Editing a minibinder against FlgN

The target is the flagellar biosynthesis protein FlgN from Alteromonadaceae.

Target sequence: MSELIKAIKIQFDHLENLIQALDAELHLISTRDAEALINLLKNKEELLTNIQQQDDAISQVFNATSEQERTSDEVTALFEQAKKLVSECEYRTKINQTAVEQGQLRLEHLRTLLLESRAKESMTYDKSGKARGGKSGRGISA

Starting binder: DDDDDDLLSFFRLRIFSVLKWELKNLPRLVFFVAIFDDNGDGSEEVKREVAELARRIKKRKERIKRRLRRFKRELRR

A model of the two together, with the target as the first chain:
């Protein structure tokens, strides 16, 4: 087996592991298990490092490989298969991004409601009487 | 046809895209974890881990941006 084919297959393994990590990530976003999610994200960051390093390795081996081999039907088929794996990663990443964005929007909305509730409680608290009743004068005293 | 080993260049651009996209998304996830954990004192270790991971992600993002820019310059030949 050529070194180029071996190098590409290692990247396949990394990309498949990334697909699995992205599936687990979506689940952990929904269950809100902070410790499990941070551990997964550490593993994912390391996996992205490995993918980057393997990409460099493939490029070096490719440049050292004969023109006949790098344009062979077998290598061409492997690159087409790699495109499918990349698409799987991109699809899942977009889903997970949407899940996090929706979760962030909900938390930000809740925070706004809590701050508004605390402000209302402060305004109805009349320990000094300065926040009672008035509307225009009230804007000045707040 | 002849412009820069199209299969390899295409694959590398797709890999850079995946890396960039993931590294853009990761800080949002890390922040999301920090919000979940804010309800208890047992979360100090998670907070330290969050900060460490955020630094690693930021460093990796800068590295990827530089490599992608360099790669695109090479393709223009």
């Amino acid at each position: 087996m050529s070194e180029l084919i071996k190098a590409i297959k290692i990247q396949f393994d990394h990309l498949e592991n990334l697909i699995q990590a992205l599936d687990a990530e979506l689940h952990l976003i929904s269950t809100r298990d902070a410790e499990a999610l941070i551990n997964l994200l550490k593993n994912k960051e390391e996996l992205l490092t490995n993918i980057q390093q393997q990409d460099d390795a493939i490029s070096q081996v490719f440049n050292a490989t004969s023109e006949q081999e790098r344009t062979s039907d077998e290598v061409t088929a492997l690159f087409e298969q790699a495109k499918k794996l990349v698409s799987e990663c991109e699809y899942r990443t977009k889903i997970n991004q949407t899940a996090v964005e929706q979760g962030q929007l909900r938390l930000e909305h809740l925070r706004t409601l809590l701050l508004e509730s605390r402000a209302k409680e402060s305004m109805t608290y009349d320990k000094s009487g300065k926040a009672r009743g008035g509307k225009s004068g009230r804007g000045i005293s707040a | 046809d002849d412009d820069d080993d199209d299969l390899l260049s295409f694959f590398r651009l797709r890999i850079f895209s995946v890396l960039k996209w993931e590294l853009k998304n990761l800080p949002r996830l890390v922040f999301f974890v920090a919000i979940f954990d804010d309800n208890g004192d047992g979360s100090e270790e998670v907070k330290r881990e969050v900060a460490e991971l955020a630094r690693r992600i930021k460093k990796r993002k800068e590295r990827i941006k530089r490599r992608l820019r360099r790669f695109k310059r090479e393709l223009r030949r």

Every structure and outcome here reflects a computed view of the interface, not a laboratory measurement.

Step 1 is L8→N + L19→R + L26→Y + L29→H, all in the binder's first helix. In order, these leucines rest against target F62, L48 and I51, L41 and K44, and I29 and V100. Swapped into the starting design, the edits are predicted to impair binding severely, and they are dropped. No reliable bound arrangement emerges. Losing so much nonpolar contact is a likely cause, but no single edit can be blamed.

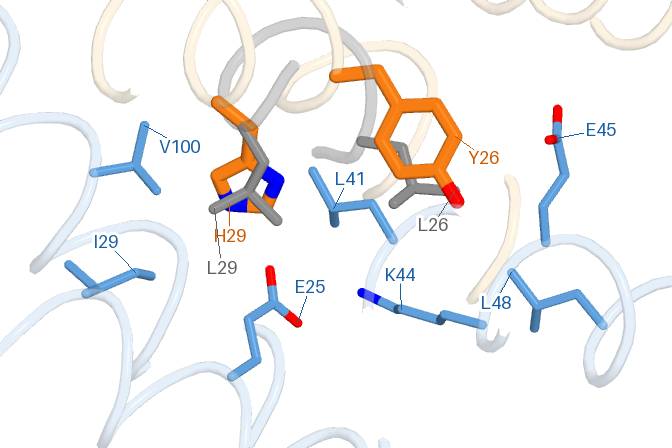
L29→H and L26→Y near target I29, L41, K44 and V100, with old side chains gray, new ones orange and target residues blue. Throughout, dashed lines are the polar contacts of just the one model drawn; the discussion ignores those that don't recur across predictions.

Step 2 is I15→Y + E22→A + R28→P + E49→K. Binder I15 lies against target L15, I51 and D55, while the other three form salt bridges with target K44, E101 and K42, respectively. Relative to the running best, predicted binding deteriorates sharply, so the set is discarded. The binder cannot be placed with confidence. Crowding, lost charge pairs and a proline within a helix could all contribute.

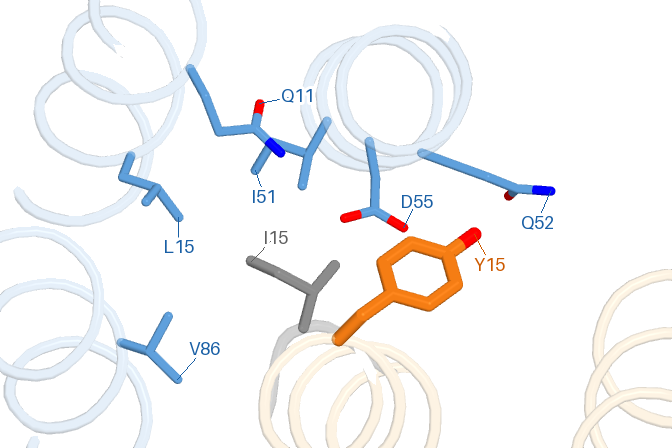
I15→Y near target L15, I51 and D55.

Step 3 is R56→I + I57→H, in the second helix. Binder R56 forms a salt bridge with target E45, which binder I57 only grazes. The variant shows greatly reduced modelled binding and is set aside. Both new residues make only marginal contact with target E45. The lost charge pair may matter, or histidine may disturb the packing between the binder's helices.

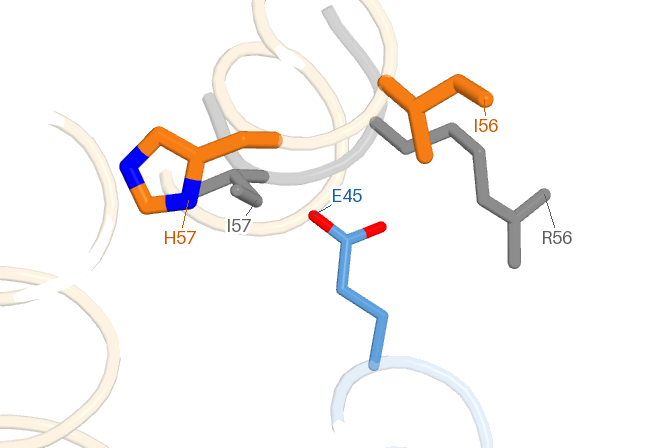
R56→I and I57→H beside target E45.

Step 4 is R12→K. The arginine pairs with target D55 and D56 and hydrogen-bonds to target S59. We'd expect binding on par with the running best's, and arginine stays. Lysine keeps the bonds to target D55 and S59, suggesting that this position's link to target D56 is dispensable.

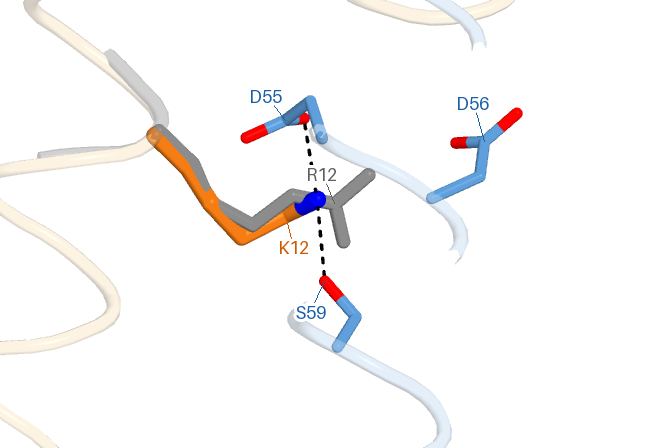
R12→K with target D55, D56 and S59.

Step 5 is D2→G, at a loop residue with no lasting target contact. In the running best, this edit makes little predicted difference to binding and is not kept. Glycine finds no steady partner either, presumably because the position lies outside the interface.

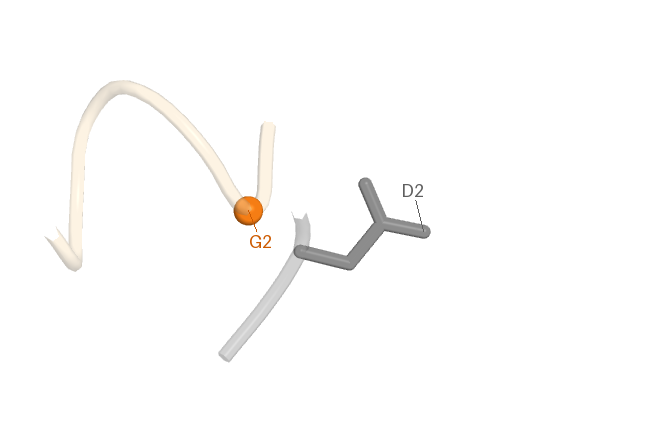
D2→G, with no target residue near enough to draw.

Step 6 is L29→R + E49→W + R56→Y + R60→H. Binder L29 sits among target E25, I29, L41 and V100; the glutamate pairs with target K42, and both arginines with target E45. Predicted binding deteriorates greatly, and the edits are dropped. Binder R29 gains a salt bridge to target E25 but approaches the positive target K44. The tryptophan lies on target I38, and the tyrosine and histidine scarcely reach target E45. Repulsion and lost charge pairs plausibly share the blame.

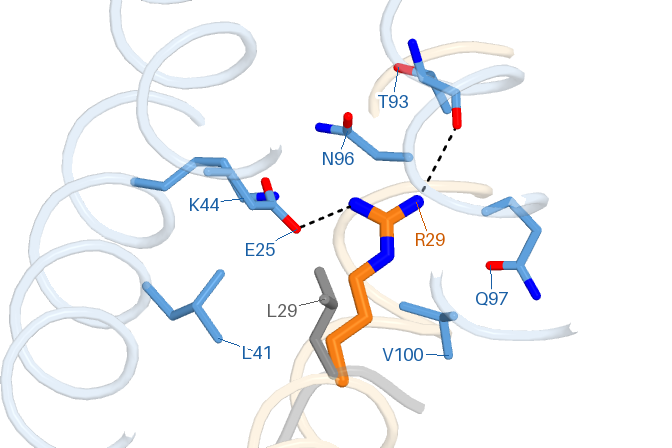
L29→R among target E25, L41, K44 and V100.

Step 7 is W21→L. The tryptophan only brushes target T93 and Q97. The variant shows improved predicted binding and becomes the running best. Leucine settles against target E90 and T93, so the smaller side chain probably fits this helical surface better than the broad, rigid ring.

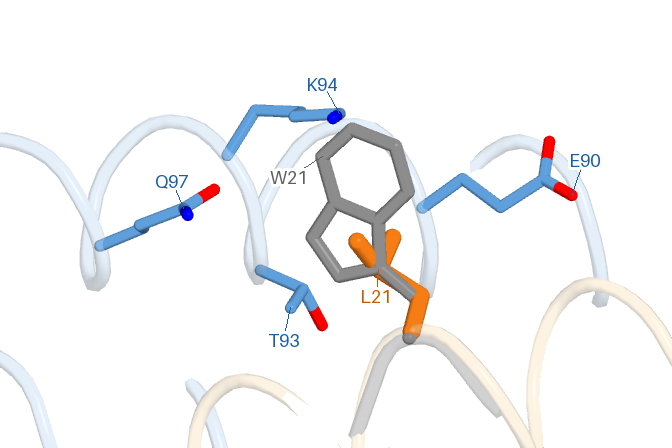
W21→L near target E90, T93, K94 and Q97.

Step 8 is R12→K + L21→Q + N25→S + L29→T. In order, the old residues contact target D55, D56 and S59; E90 and T93; Q97; and E25, I29, L41 and V100. We'd expect binding similar to that of the running best, which stands. Lysine behaves as before, glutamine adds a hydrogen bond to the backbone of target E90, serine still meets target Q97, and threonine retains target L41 and V100. Small gains and losses may cancel.

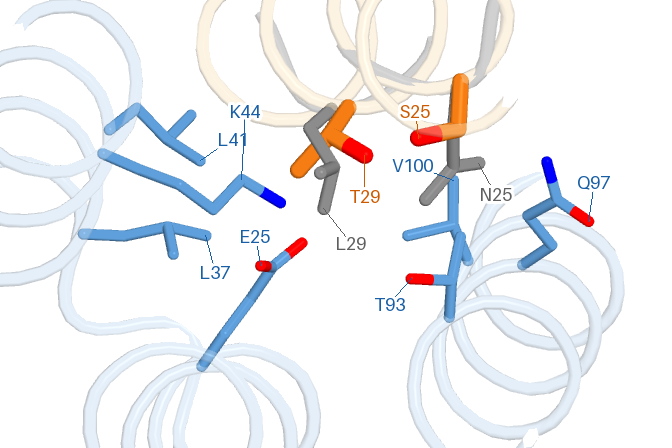
L29→T and N25→S near target L41, Q97 and V100.

Step 9 is E22→M + E49→D. Binder E22 bonds with target K44 and T93, while binder E49 now only skims target K42 and its neighbors. Swapped in, the edits leave modelled binding about the same and are not retained. Methionine reaches target L18, L22, L48 and C89, and aspartate pairs with target K42. Nonpolar packing may make up for the polar bonds lost at binder position 22.

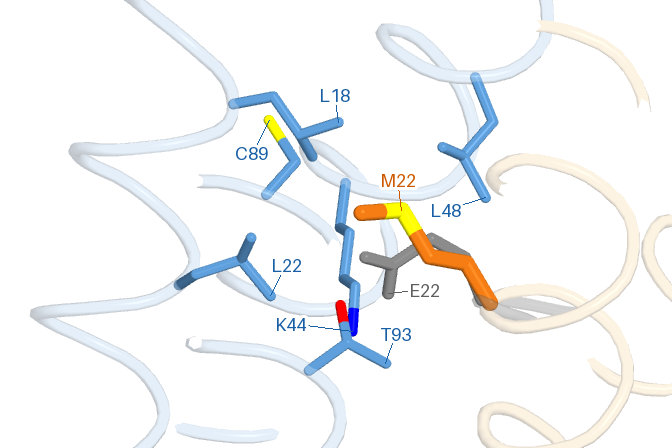
E22→M among target L18, L22, K44, L48 and C89.

Step 10 is L23→D + L26→V. Binder L23 touches target L48, and binder L26 touches target L41 and K44. Relative to the running best, predicted binding falls steeply, and the pair is rejected. Aspartate has no stable contact, and valine hardly reaches target K44 and L48. This largely nonpolar stretch seems to need longer, uncharged side chains.

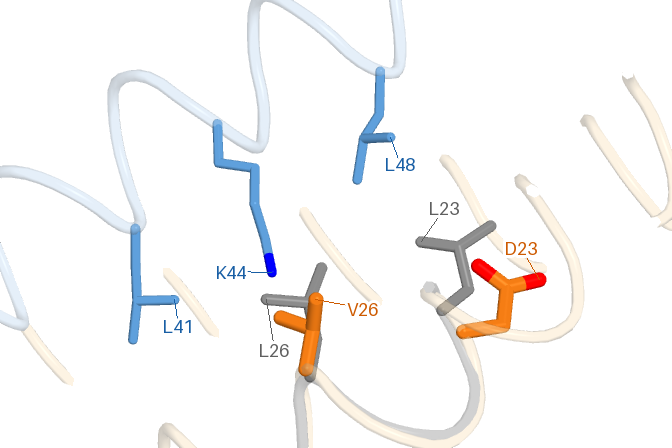
L26→V and L23→D near target L41, K44 and L48.

Step 11 is R12→K alone, now in the design carrying W21→L. The arginine again engages target D55, D56 and S59. The variant shows essentially unchanged computed binding, so arginine remains. Lysine again holds target D55 and S59, which appears sufficient.

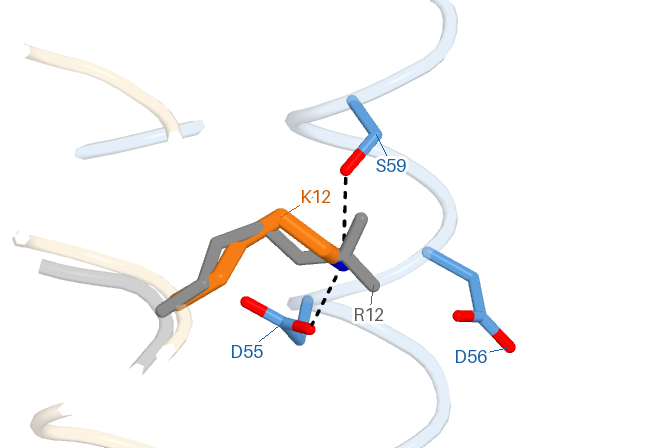
R12→K beside target D55, D56 and S59.

Step 12 is L13→K + L26→M + R56→Q + R60→L. Binder L13 has no regular partner, binder L26 meets target L41 and K44, and both arginines pair with target E45. We'd expect binding stronger than the running best's, and all four edits carry forward. Methionine extends its contacts to target E45, glutamine also rests there, and the new leucine covers target E45, L48 and T49. Lysine stays off the interface. Added packing may outweigh the lost salt bridges, which argues against their loss alone explaining steps 3 and 6. No edit can be credited individually.

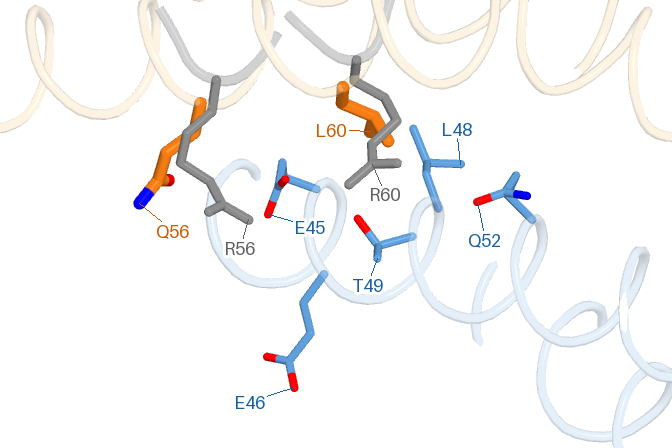
R60→L and R56→Q near target E45, L48 and T49.

Step 13 is V18→L + F36→I. The valine contacts target V86, C89 and E90, and the phenylalanine target R32 and A34. Swapped into the running best, the edits boost predicted binding, and both are kept. Leucine touches target V86 and C89, while isoleucine inherits the ring's partners. The contacts do not explain the gain, though leucine's greater preference for helices might contribute.

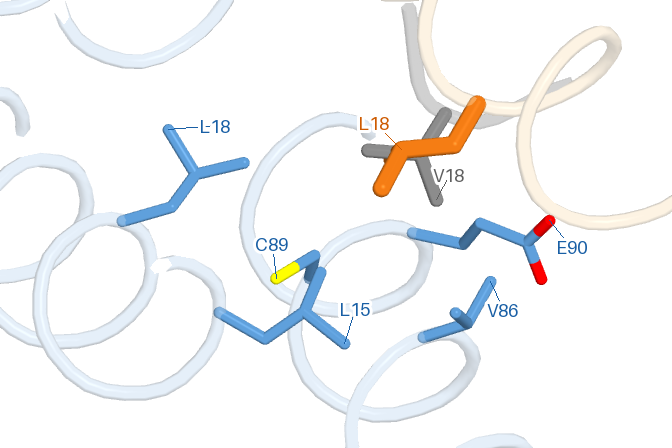
V18→L near target V86, C89 and E90.

Step 14 is E22→V. The glutamate pairs with target K44, lies on target L48 and hydrogen-bonds to target T93. Predicted binding holds about level, and glutamate stays. Valine contacts target L48 and T93 without the polar bonds, supporting the inference from step 9 that charge is optional here.

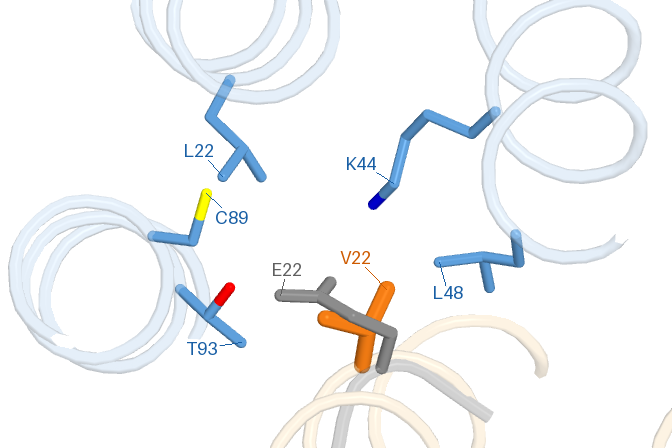
E22→V near target K44, L48 and T93.

Step 15 is F32→Y + V33→I. The ring sits among target I29, V100, G103, Q104 and L107, and the valine against target A34, L37 and I38. The variant shows little change in modelled binding and is not adopted. Those contacts persist, and tyrosine adds hydrogen bonds to target R32 and the backbone of target I29. These may merely repay the cost of taking its hydroxyl out of water.

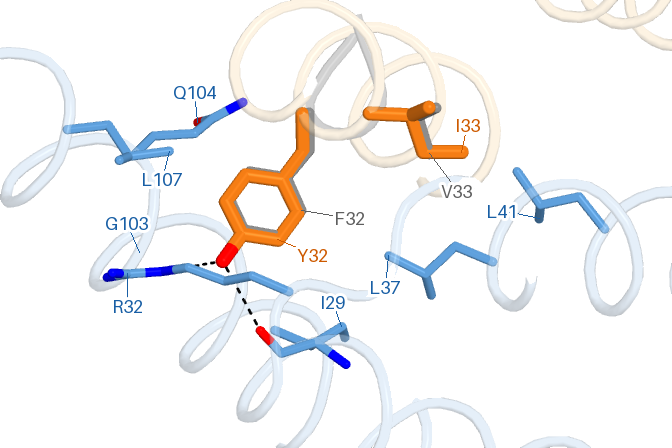
F32→Y and V33→I near target I29, R32, L37 and L107.

Step 16 is L7→P + V33→I. The leucine touches target T76 and F79, and the valine target A34, L37 and I38. We'd expect binding comparable to the running best's, and neither edit is kept. Proline retains target F79, and isoleucine matches valine's contacts. Proline is probably tolerated because it lies near the start of the helix.

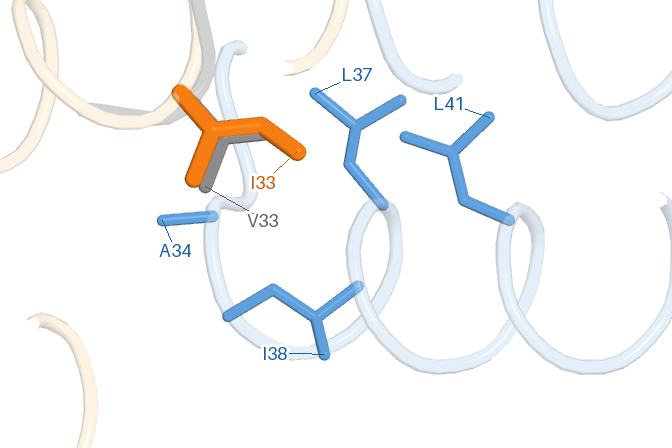
V33→I beside target A34, L37 and I38.

Step 17 is M26→D. The methionine lies across target L41, K44 and E45. Placed in the running best, the edit is predicted to impair binding severely and is discarded. Aspartate forms a salt bridge with target K44 but loses the packing and sits near the negative target E25. The new charge pair apparently cannot offset these costs.

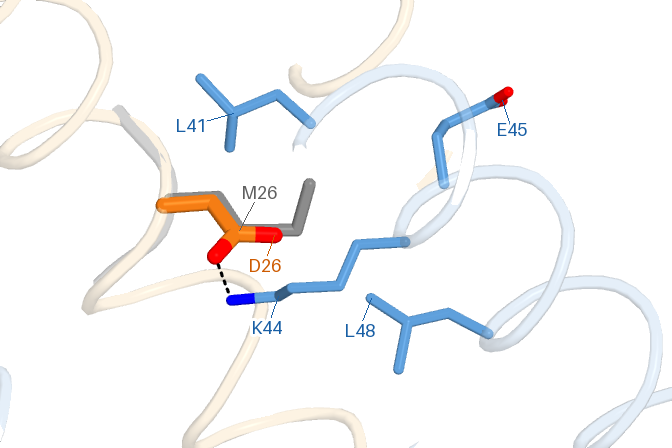
M26→D near target L41, K44, E45 and L48.

Step 18 is F32→Y + I35→E. The ring lies among target I29, V100, L107 and their neighbors, and the isoleucine also touches target L107. Predicted binding stays close to that of the running best, which is retained. Tyrosine again bonds to the backbone of target I29, and glutamate trades target L107 for a hydrogen bond to target Q104, perhaps an even exchange.

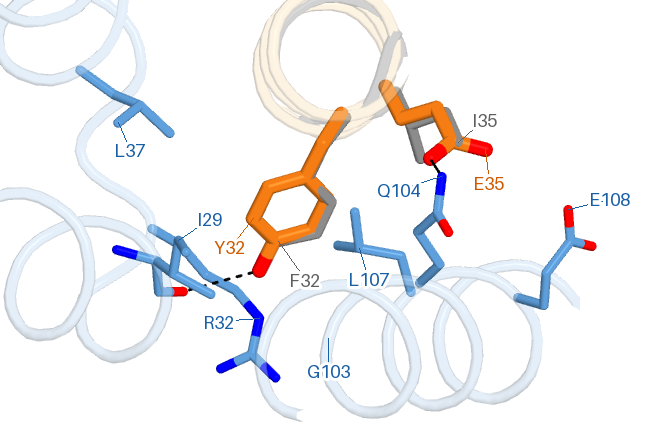
F32→Y and I35→E near target I29, Q104 and L107.

The overall best is the design from step 13, carrying L13→K + V18→L + W21→L + L26→M + F36→I + R56→Q + R60→L. It is predicted to bind far better than the start, with a confidently modelled interface.

Final binder: DDDDDDLLSFFRKRIFSLLKLELKNMPRLVFFVAIIDDNGDGSEEVKREVAELARQIKKLKERIKRRLRRFKRELRR

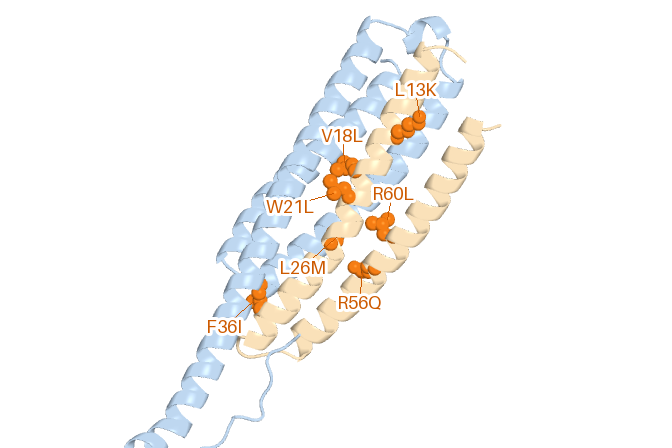
The final complex, with the target pale blue, the binder pale orange and side chains that differ from the start as orange spheres.

The predictions favor a long nonpolar face on the binder's first helix. Binder F11, I15 and L19 cover target F79, I51 and L48, while binder L29, F32 and V33 cover target I29, L37, V100 and L107, though none is tested alone. The clearest single-position preferences in the binder are leucine over tryptophan at 21 and methionine over aspartate at 26. Grouped edits also support leucine at binder 18, 23 and 60, isoleucine at 36 and glutamine at 56.

Polar contacts look more negotiable. Binder position 12 accepts arginine or lysine opposite target D55, position 22 accepts glutamate, methionine or valine, and extra hydrogen bonds from position 32 bring no evident predicted gain. The predictions disfavor short or acidic side chains facing target L41 and L48 from binder 23 and 26, replacing several interface leucines with polar or charged residues at once, and giving up the salt bridges to target E45 without packing to replace them.